The target is a transcriptional regulator from Cloacibacillus, or possibly one domain of it, and the binder is a nanobody (VHH).

Target sequence: MVYKNGFRVWDEEFERELYTSEEIQENNIQAQLMCELIRARQEKNVSQRDLKEMTGIAQSTIARIESGATVPSLTTLIKILAPLGKTLAIVPITKN

Starting nanobody: QVQLQESGGGLVQAGGSLRLSCAVSGSSHIAFIMGWYRQAPGKQREFVASIALAGRTKYRDSVKGRFTISRDNAKNTVYLQMNSLKPEDTAVYYCNADFYDYNDLDYRYDYWGQGTQVTVSS

Backbone model:
């Protein structure tokens, strides 16, 4: 589905025309990580301010990570995730 | 409801510059990809530039080096800095924002602005 009413519609085919497979995976992983970070925090009723107090990481840094303005270091990510009861794992790629 | 509002269009002499803005309102979701498209009279809408959540950018070849896309996530706004404008850049410029539904990641959807006219005179 390339066009709708004369407009190029964003879809997986168009995305592959613009981005390499590696860039697409990078984008998807970062979006999913941010979604999971926000969801984990909200499920525990933990504010960004609460995370600052728990981790010592500036609230503005936490906000930039969640908004996508900053890609966190592995160390920073582990510090944020630990009080939320989350960790990182390397898993097989399940998409073809 | 999500709304996209473009601004910054206008009339400019060849070689000049304009900065387009597109503000996104009404979203509780993080925009995955934001971008700019343009449509000249009698032509199909064409891709101009996109910026991914992490800041990776892509450009139409004819605008590379002249146009710069950027985003300010705190203001939920995307910009297009257009330098060294040419008459062939004349078009209505449309903002697009593509979202995951982060309450149900099986779904993506996109929104379009109403467009802003850019006219480059020789």
């Amino acid at each position: 589905m390339v066009y709708k009413n004369g407009f190029r519609v964003w879809d997986e085919e168009f995305e592959r025309e613009l981005y390499t497979s590696e860039e697409i995976q990078e984008n998807n992983i970062q979006a999913q990580l941010m979604c999971e970070l926000i969801r984990a925090r909200q499920e525990k009723n933990v504010s960004q301010r609460d995370l600052k107090e728990m981790t010592g990481i500036a609230q503005s840094t936490i906000a930039r990570i969640e908004s996508g303005a900053t890609v966190p270091s592995l160390t920073t990510l582990i510090k944020i995730l630990a009080p939320l009861g989350k960790t990182l794992a390397i898993v097989p790629i399940t998409k073809n | 409801q999500v709304q996209l509002q473009e601004s910054g269009g206008g009339l400019v002499q060849a070689g000049g510059s304009l900065r387009l803005s597109c503000a996104v309102s009404g979203s509780s979701h993080i925009a995955f990809i934001m971008g700019w498209y343009r449509q000249a009279p009698g032509k199909q809408r064409e891709f101009v530039a996109s910026i991914a959540l992490a800041g990776r950018t892509k450009y139409r070849d004819s605008v590379k080096g002249r146009f710069t896309i950027s985003r300010d996530n705190a203001k939920n706004t995307v910009y297009l800095q257009m330098n060294s404008l040419k008459p062939e850049d004349t078009a209505v410029y449309y903002c697009n924002a593509d979202f995951y539904d982060y309450n149900d990641l099986d779904y993506r959807y996109d929104y379009w602005g109403q467009g802003t006219q850019v006219t480059v005179s020789s």

Numbering runs sequentially along each chain. The site is largely helical. Target Trp10, Phe14, Leu18 and Tyr19 form a hydrophobic patch near the acidic Glu15, Glu23 and Glu26. Beyond it, a helix presents the polar Asn27, Asn28 and Gln30, then the less polar Ala31, Met34, Cys35 and Ile38.

All structures and binding effects here are model predictions, not experimental findings. Each variant mutates the reference, the best nanobody so far, and is compared with it.

## Variant 1: S50P

S50P in CDR2 leaves predicted binding about the same. Ser50 hydrogen-bonds to target Tyr19, whereas proline rests against target Trp10 and Leu18. Nonpolar contact may offset the lost bond. The starting design remains the reference.

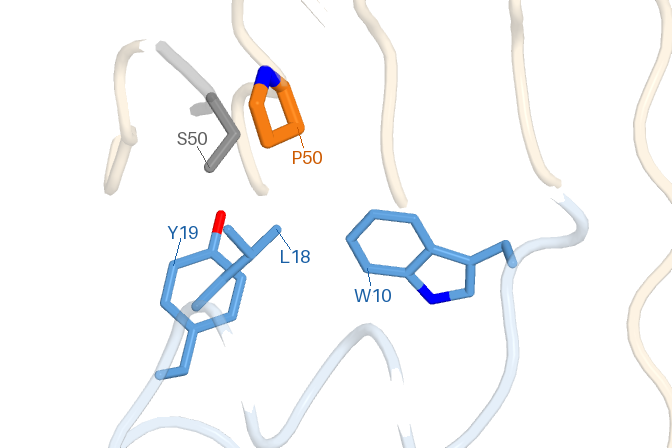
S50P near target Trp10, Leu18 and Tyr19, with the old side chain gray, the new one orange and target residues blue. Dashes in these pictures mark polar contacts in a single prediction; the text follows the consensus of the predictions, so the two can differ.

## Variant 2: F32A/Y100N

F32A/Y100N is expected to hurt. In the reference, Phe32 of CDR1 covers target Asn27, Asn28 and Ala31, while Tyr100 of CDR3 meets Ala31 and hydrogen-bonds to Asn28. The variant cannot be placed reliably. Removing both rings plausibly leaves this helix poorly covered, though their separate effects are unknown.

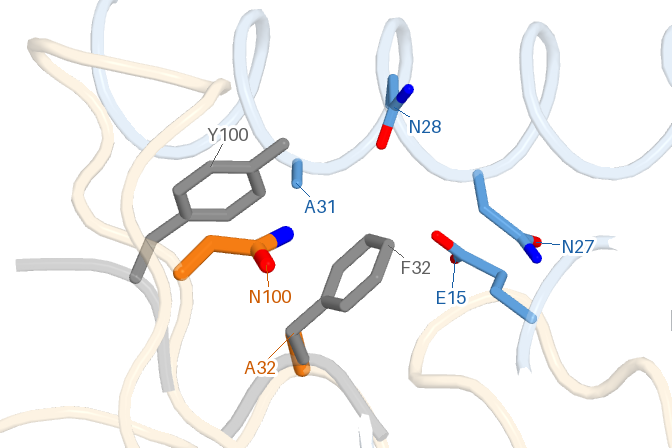
F32A/Y100N laid onto the reference pose, with target Glu15, Asn27, Asn28 and Ala31.

## Variant 3: D98N

With D98N in CDR3, no real change in binding is predicted. Asparagine stays against target Trp10 but loses the aspartate's hydrogen bond to it, and framework Phe47 leaves target Phe14. Neither the charge nor that bond appears essential.

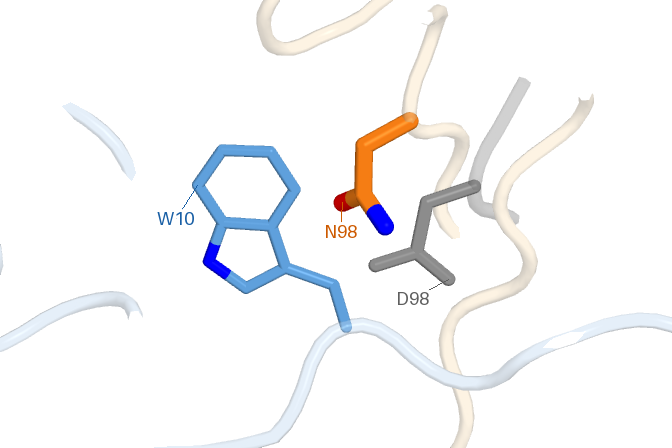
D98N beside target Trp10.

## Variant 4: R108T

R108T gives a poorer predicted binder. Arg108 in CDR3 forms a salt bridge with target Glu15, which a short, neutral threonine cannot reproduce. No dependable pose emerges, suggesting that this charge pair helps anchor the loop.

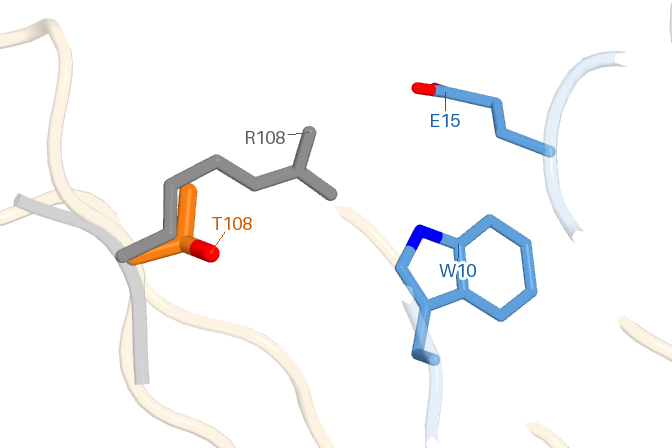
R108T laid onto the reference pose, with target Trp10 and Glu15.

## Variant 5: D98V

D98V is expected neither to help nor to hurt. Valine gives up the hydrogen bond to target Trp10 but still touches that residue. Position 98 evidently tolerates a small nonpolar side chain as well as a polar one.

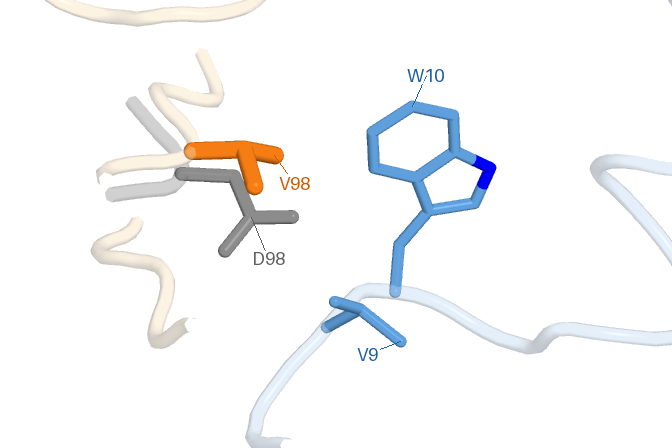
D98V beside target Val9 and Trp10.

## Variant 6: I30W/K58W

The I30W/K58W variant is a poorer predicted binder. Ile30 in CDR1 originally contacts target Ile38, and Lys58 in CDR2 lies along target Leu18 and Tyr19 while pairing with Glu23. The variant's placement is uncertain, so crowding by either tryptophan and loss of the charge are only possible causes.

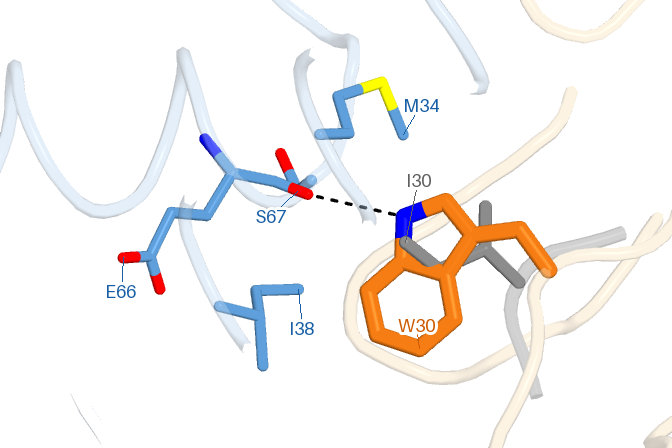
I30W with target Met34, Ile38, Glu66 and Ser67.

## Variant 7: A52L

A52L in CDR2 is expected to help greatly. Alanine hardly reaches target Tyr19 and Asn27, while leucine sits against both and against Glu23, apparently filling a gap. Nearby, the backbones of binder Phe32 and Ser50 gain hydrogen bonds to target Asn27 and Tyr19, respectively, and binder Ile33 meets target Glu15.

The improvement comes even though binder Lys58 loses its salt bridge to target Glu23. This variant becomes the reference.

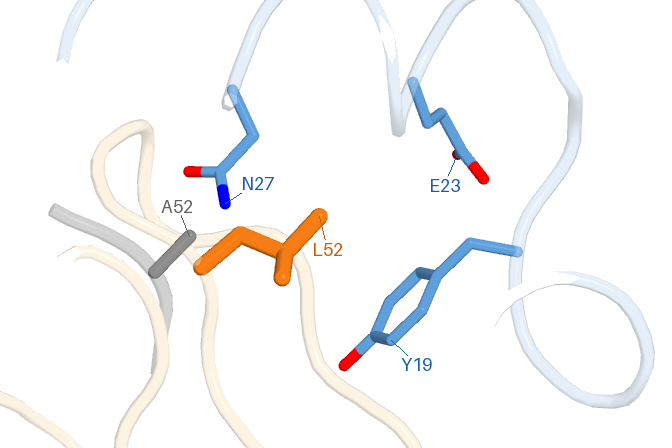
A52L among target Tyr19, Glu23 and Asn27.

## Variant 8: A54L

Predicted binding is essentially unchanged by A54L in CDR2. Alanine only grazes target Glu26, Asn27 and Gln30, and leucine makes firmer contact with Glu26. Nonpolar contact with a charged residue may offer little alone. The mutation is not kept.

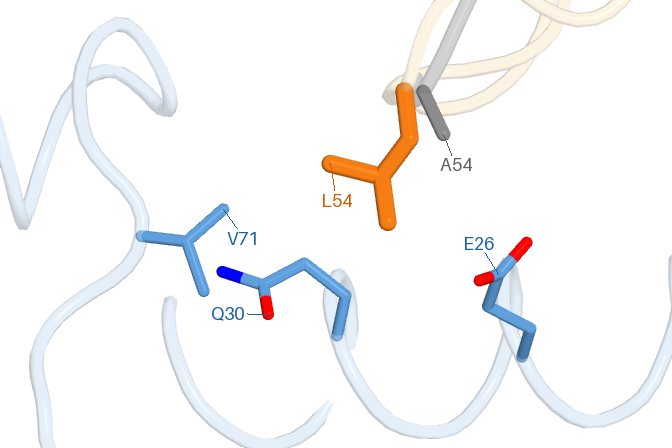
A54L with target Glu26, Gln30 and Val71.

## Variant 9: A54Q/Y100S

A54Q/Y100S makes a much poorer predicted binder. Gln54 gains a hydrogen bond to target Gln30. Ser100, however, scarcely reaches target Ala31, where tyrosine covered Asn28, Ala31 and Gln32 and hydrogen-bonded to Asn28.

The nanobody moves, and CDR3 loosens: Tyr102 loses its hydrogen bond to target Gln42, and Leu105 leaves target Cys35 and Glu36. Shortening residue 100 is a plausible cause, but it is not tested alone.

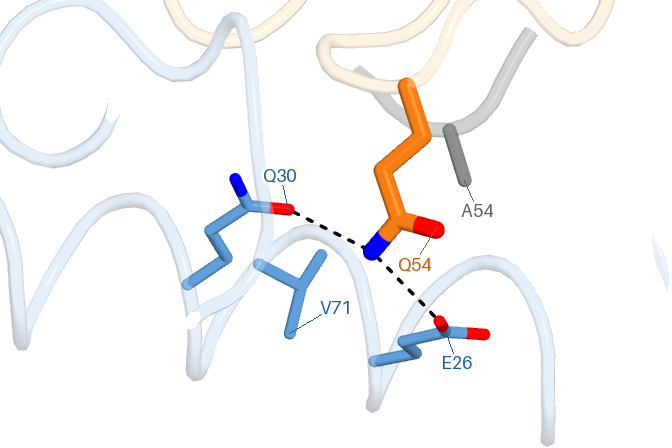
A54Q with target Glu26, Gln30 and Val71.

## Variant 10: L52V/R56N

Together, L52V/R56N is expected to hurt. Val52 retains target Tyr19 and Asn27 but falls short of Glu23. Asn56 offers a hydrogen bond to Glu23 in place of the arginine's salt bridges to target Glu23 and Glu26. Reduced reach, lost charge or both could weaken CDR2 against this acidic stretch.

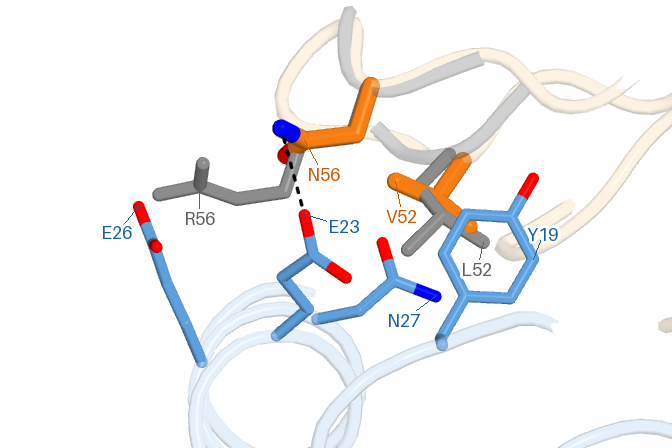
L52V/R56N with target Tyr19, Glu23, Glu26 and Asn27.

## Variant 11: Y100F/R108W

Y100F/R108W is a poorer predicted binder than the reference. Phe100 keeps the ring contacts but lacks the hydroxyl that bonds to target Asn28. Trp108 lies against target Trp10 instead of pairing with Glu15. The binder repositions, losing contacts with target Phe14 and Gln42. The result agrees with R108T in suggesting that the arginine matters, although Y100F may contribute.

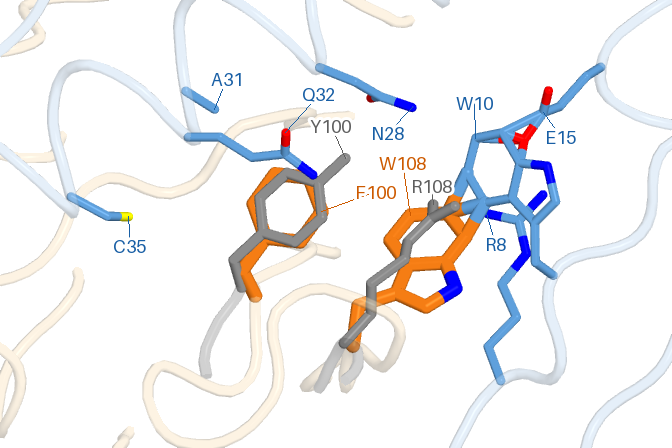
Y100F/R108W with target Arg8, Trp10, Glu15, Asn28, Ala31, Gln32 and Cys35.

## Variant 12: Y100K/Y102L

Y100K/Y102L in CDR3 yields a better predicted binder. Lys100 preserves the hydrogen bond to target Asn28 and contact with Ala31, though not Gln32, so a long aliphatic chain with a polar tip can stand in for the ring. Leu102 moves from target Ile38 to Cys35, keeping the backbone hydrogen bond to Arg39 but losing the bond to Gln42.

Binder Leu53 also gains contact with target Asn27. Added positive charge may suit this acidic target, and leucine may suit Cys35, but the contacts do not clearly explain the gain. Both mutations enter the reference.

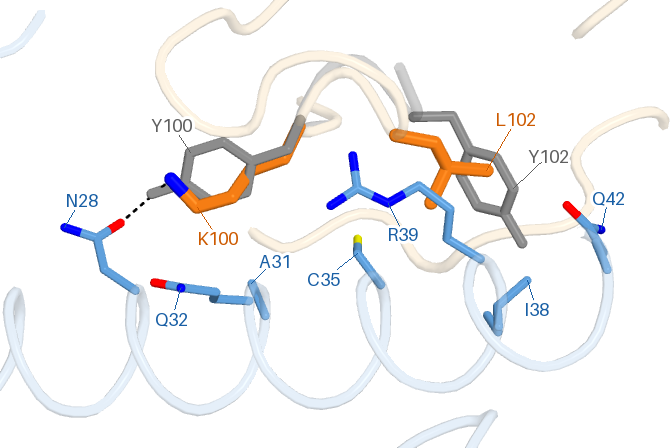
Y100K/Y102L with target Asn28, Ala31, Gln32, Cys35, Ile38, Arg39 and Gln42.

## Variant 13: F32P

F32P is expected to hurt. Proline keeps the backbone hydrogen bond to target Asn27 and the contact with Ala31, but CDR3 rearranges. Lys100 leaves target Ala31 and pairs with Glu15, Leu102 loses its backbone bond to target Arg39, and Leu105 leaves target Cys35. The phenylalanine ring may therefore support the neighboring loop.

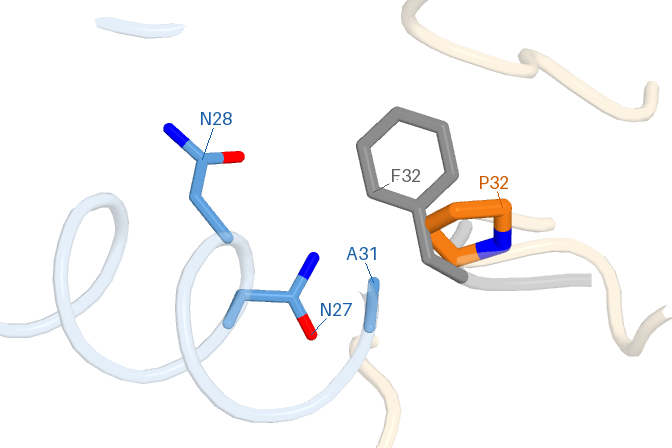
F32P beside target Asn27, Asn28 and Ala31.

## Variant 14: S50A/T57S

S50A/T57S in CDR2 produces a poorer predicted binder. Ala50 keeps its Trp10 contact and backbone bond to Tyr19 on the target, but loses the serine's side-chain bond to Tyr19. Residue 57 only brushes Tyr19 before and after. The missing hydroxyl is a possible cause, since alanine lacks the bulk that may have compensated in S50P, but T57S cannot be excluded.

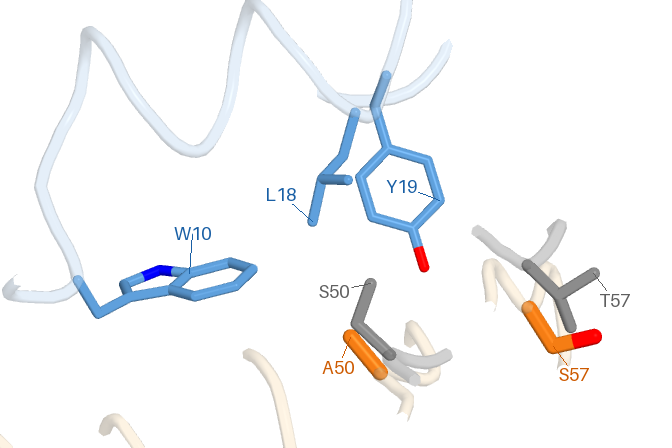
S50A/T57S with target Trp10, Leu18 and Tyr19.

## Variant 15: A54L/D98I

The combination A54L/D98I is expected to help. Leu54 lies against target Glu26 and Gln30, and Ile98 against target Trp10, replacing marginal contacts at both positions. Meanwhile, binder Leu52 leaves target Glu23 and Leu53 loses its side-chain contact with target Asn27.

Isoleucine is a natural partner for an indole ring. Still, A54L and D98V were each neutral in earlier backgrounds, so the gain could come from isoleucine's extra size, the pairing or the changed reference. Both mutations are carried forward.

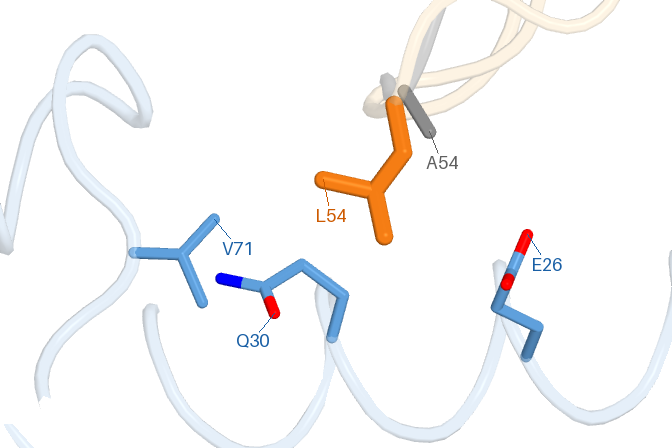
A54L with target Glu26, Gln30 and Val71.

## Variant 16: L53N

With L53N in CDR2, the nanobody is a poorer predicted binder. Leucine covers target Gln30, Ala31 and Met34, whereas asparagine turns to hydrogen bonding with Asn27 and Gln30. CDR1 slips from target Met34 and Cys35 toward Ser67 and Gly68, and binder Arg56 loses its salt bridge to target Glu23. The new bonds, which must compete with water, seemingly do not repay the lost hydrophobic contact.

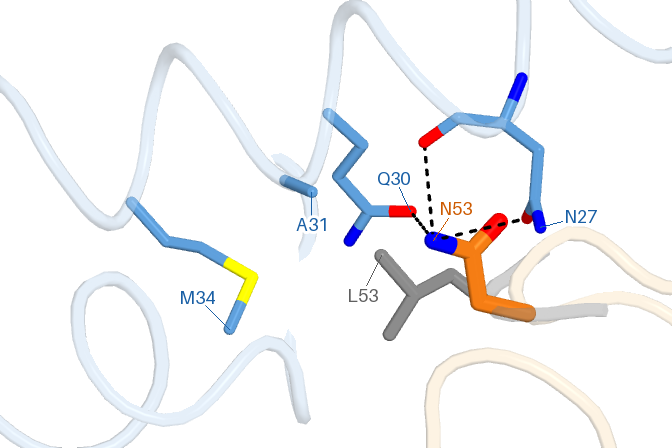
L53N with target Asn27, Gln30, Ala31 and Met34.

## Variant 17: S28I/L102Y

S28I/L102Y is expected to hurt. Ser28 in CDR1 just skims target Ile38, and isoleucine finds no stable partner. Leu102 now contacts both Cys35 and Ile38 of the target, while the restored tyrosine holds only Cys35. Binder Lys100 and Leu105 also lose contacts along the helix. This suggests that leucine fits better at 102, with S28I's share unresolved.

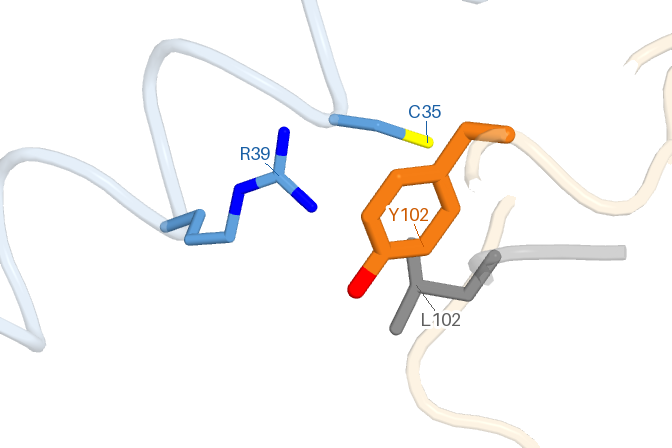
L102Y near target Cys35 and Arg39, with the old binder laid onto the new pose.

## Variant 18: T57Y

T57Y makes little difference to predicted binding. Like threonine, tyrosine has only glancing contact with target Tyr19, so its added bulk appears to go unused. The reference keeps Thr57.

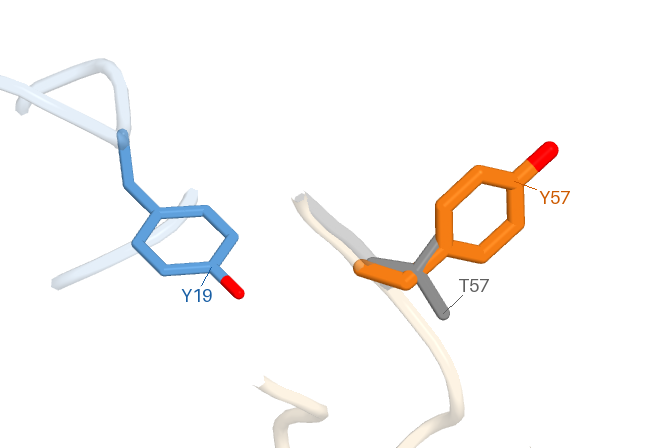
T57Y near target Tyr19.

## Variant 19: K100E

The charge reversal K100E gives a poorer predicted binder. Lysine rests on target Asn28 and Ala31, while glutamate makes only faint contact with them and Gln32. A new hydrogen bond from binder Arg108 to target Asn28 does not compensate. Shorter reach and repulsion from target Glu15 are both plausible reasons.

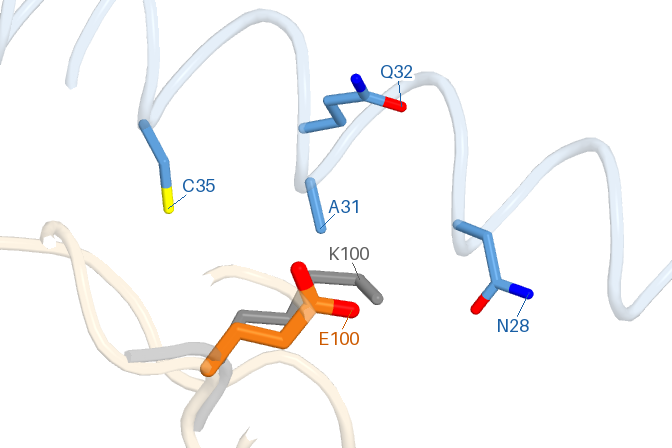
K100E with target Asn28, Ala31, Gln32 and Cys35.

## Final design

The best design is variant 15, carrying A52L/A54L/D98I/Y100K/Y102L. It is a much better predicted binder than the start, and its interface is modelled with confidence.

Final nanobody: QVQLQESGGGLVQAGGSLRLSCAVSGSSHIAFIMGWYRQAPGKQREFVASILLLGRTKYRDSVKGRFTISRDNAKNTVYLQMNSLKPEDTAVYYCNAIFKDLNDLDYRYDYWGQGTQVTVSS

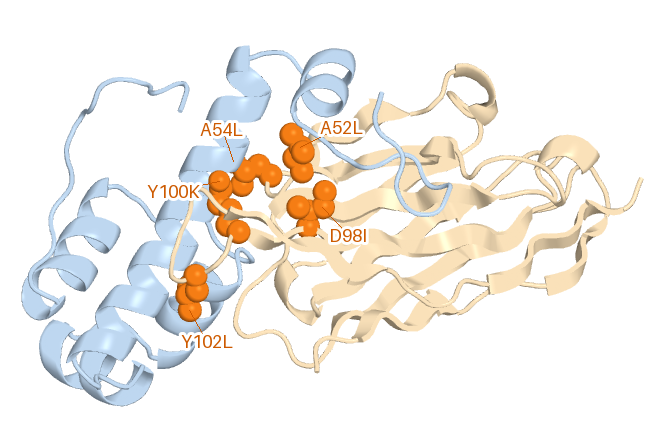
The final complex, with the target pale blue, the binder pale orange and side chains that differ from the start as orange spheres.

## What the target wants

The predictions favor aliphatic side chains that fill the space along the target's helical surface. Leu52, against target Tyr19 and Asn27, has the clearest support, followed by Leu53 over target Ala31 and Met34. Leu102 on target Cys35 and Ile38, Leu54 on Glu26 and Gln30, and Ile98 on Trp10 are favored only as parts of paired mutations.

Positive charge is favored opposite the acidic residues: Arg108 for target Glu15 and, less certainly, Arg56 for target Glu23 and Glu26. Position 100 appears to need a long side chain with a polar tip, such as lysine or tyrosine, to reach target Asn28 and Ala31. Phe32 is worth keeping beside it, as is Ser50 at target Tyr19, while position 57 offers little contact.

The predictions argue against short or acidic residues at 100, alanine or proline at 32, replacing Arg108, and trading the hydrophobic contact at 53 for hydrogen bonds.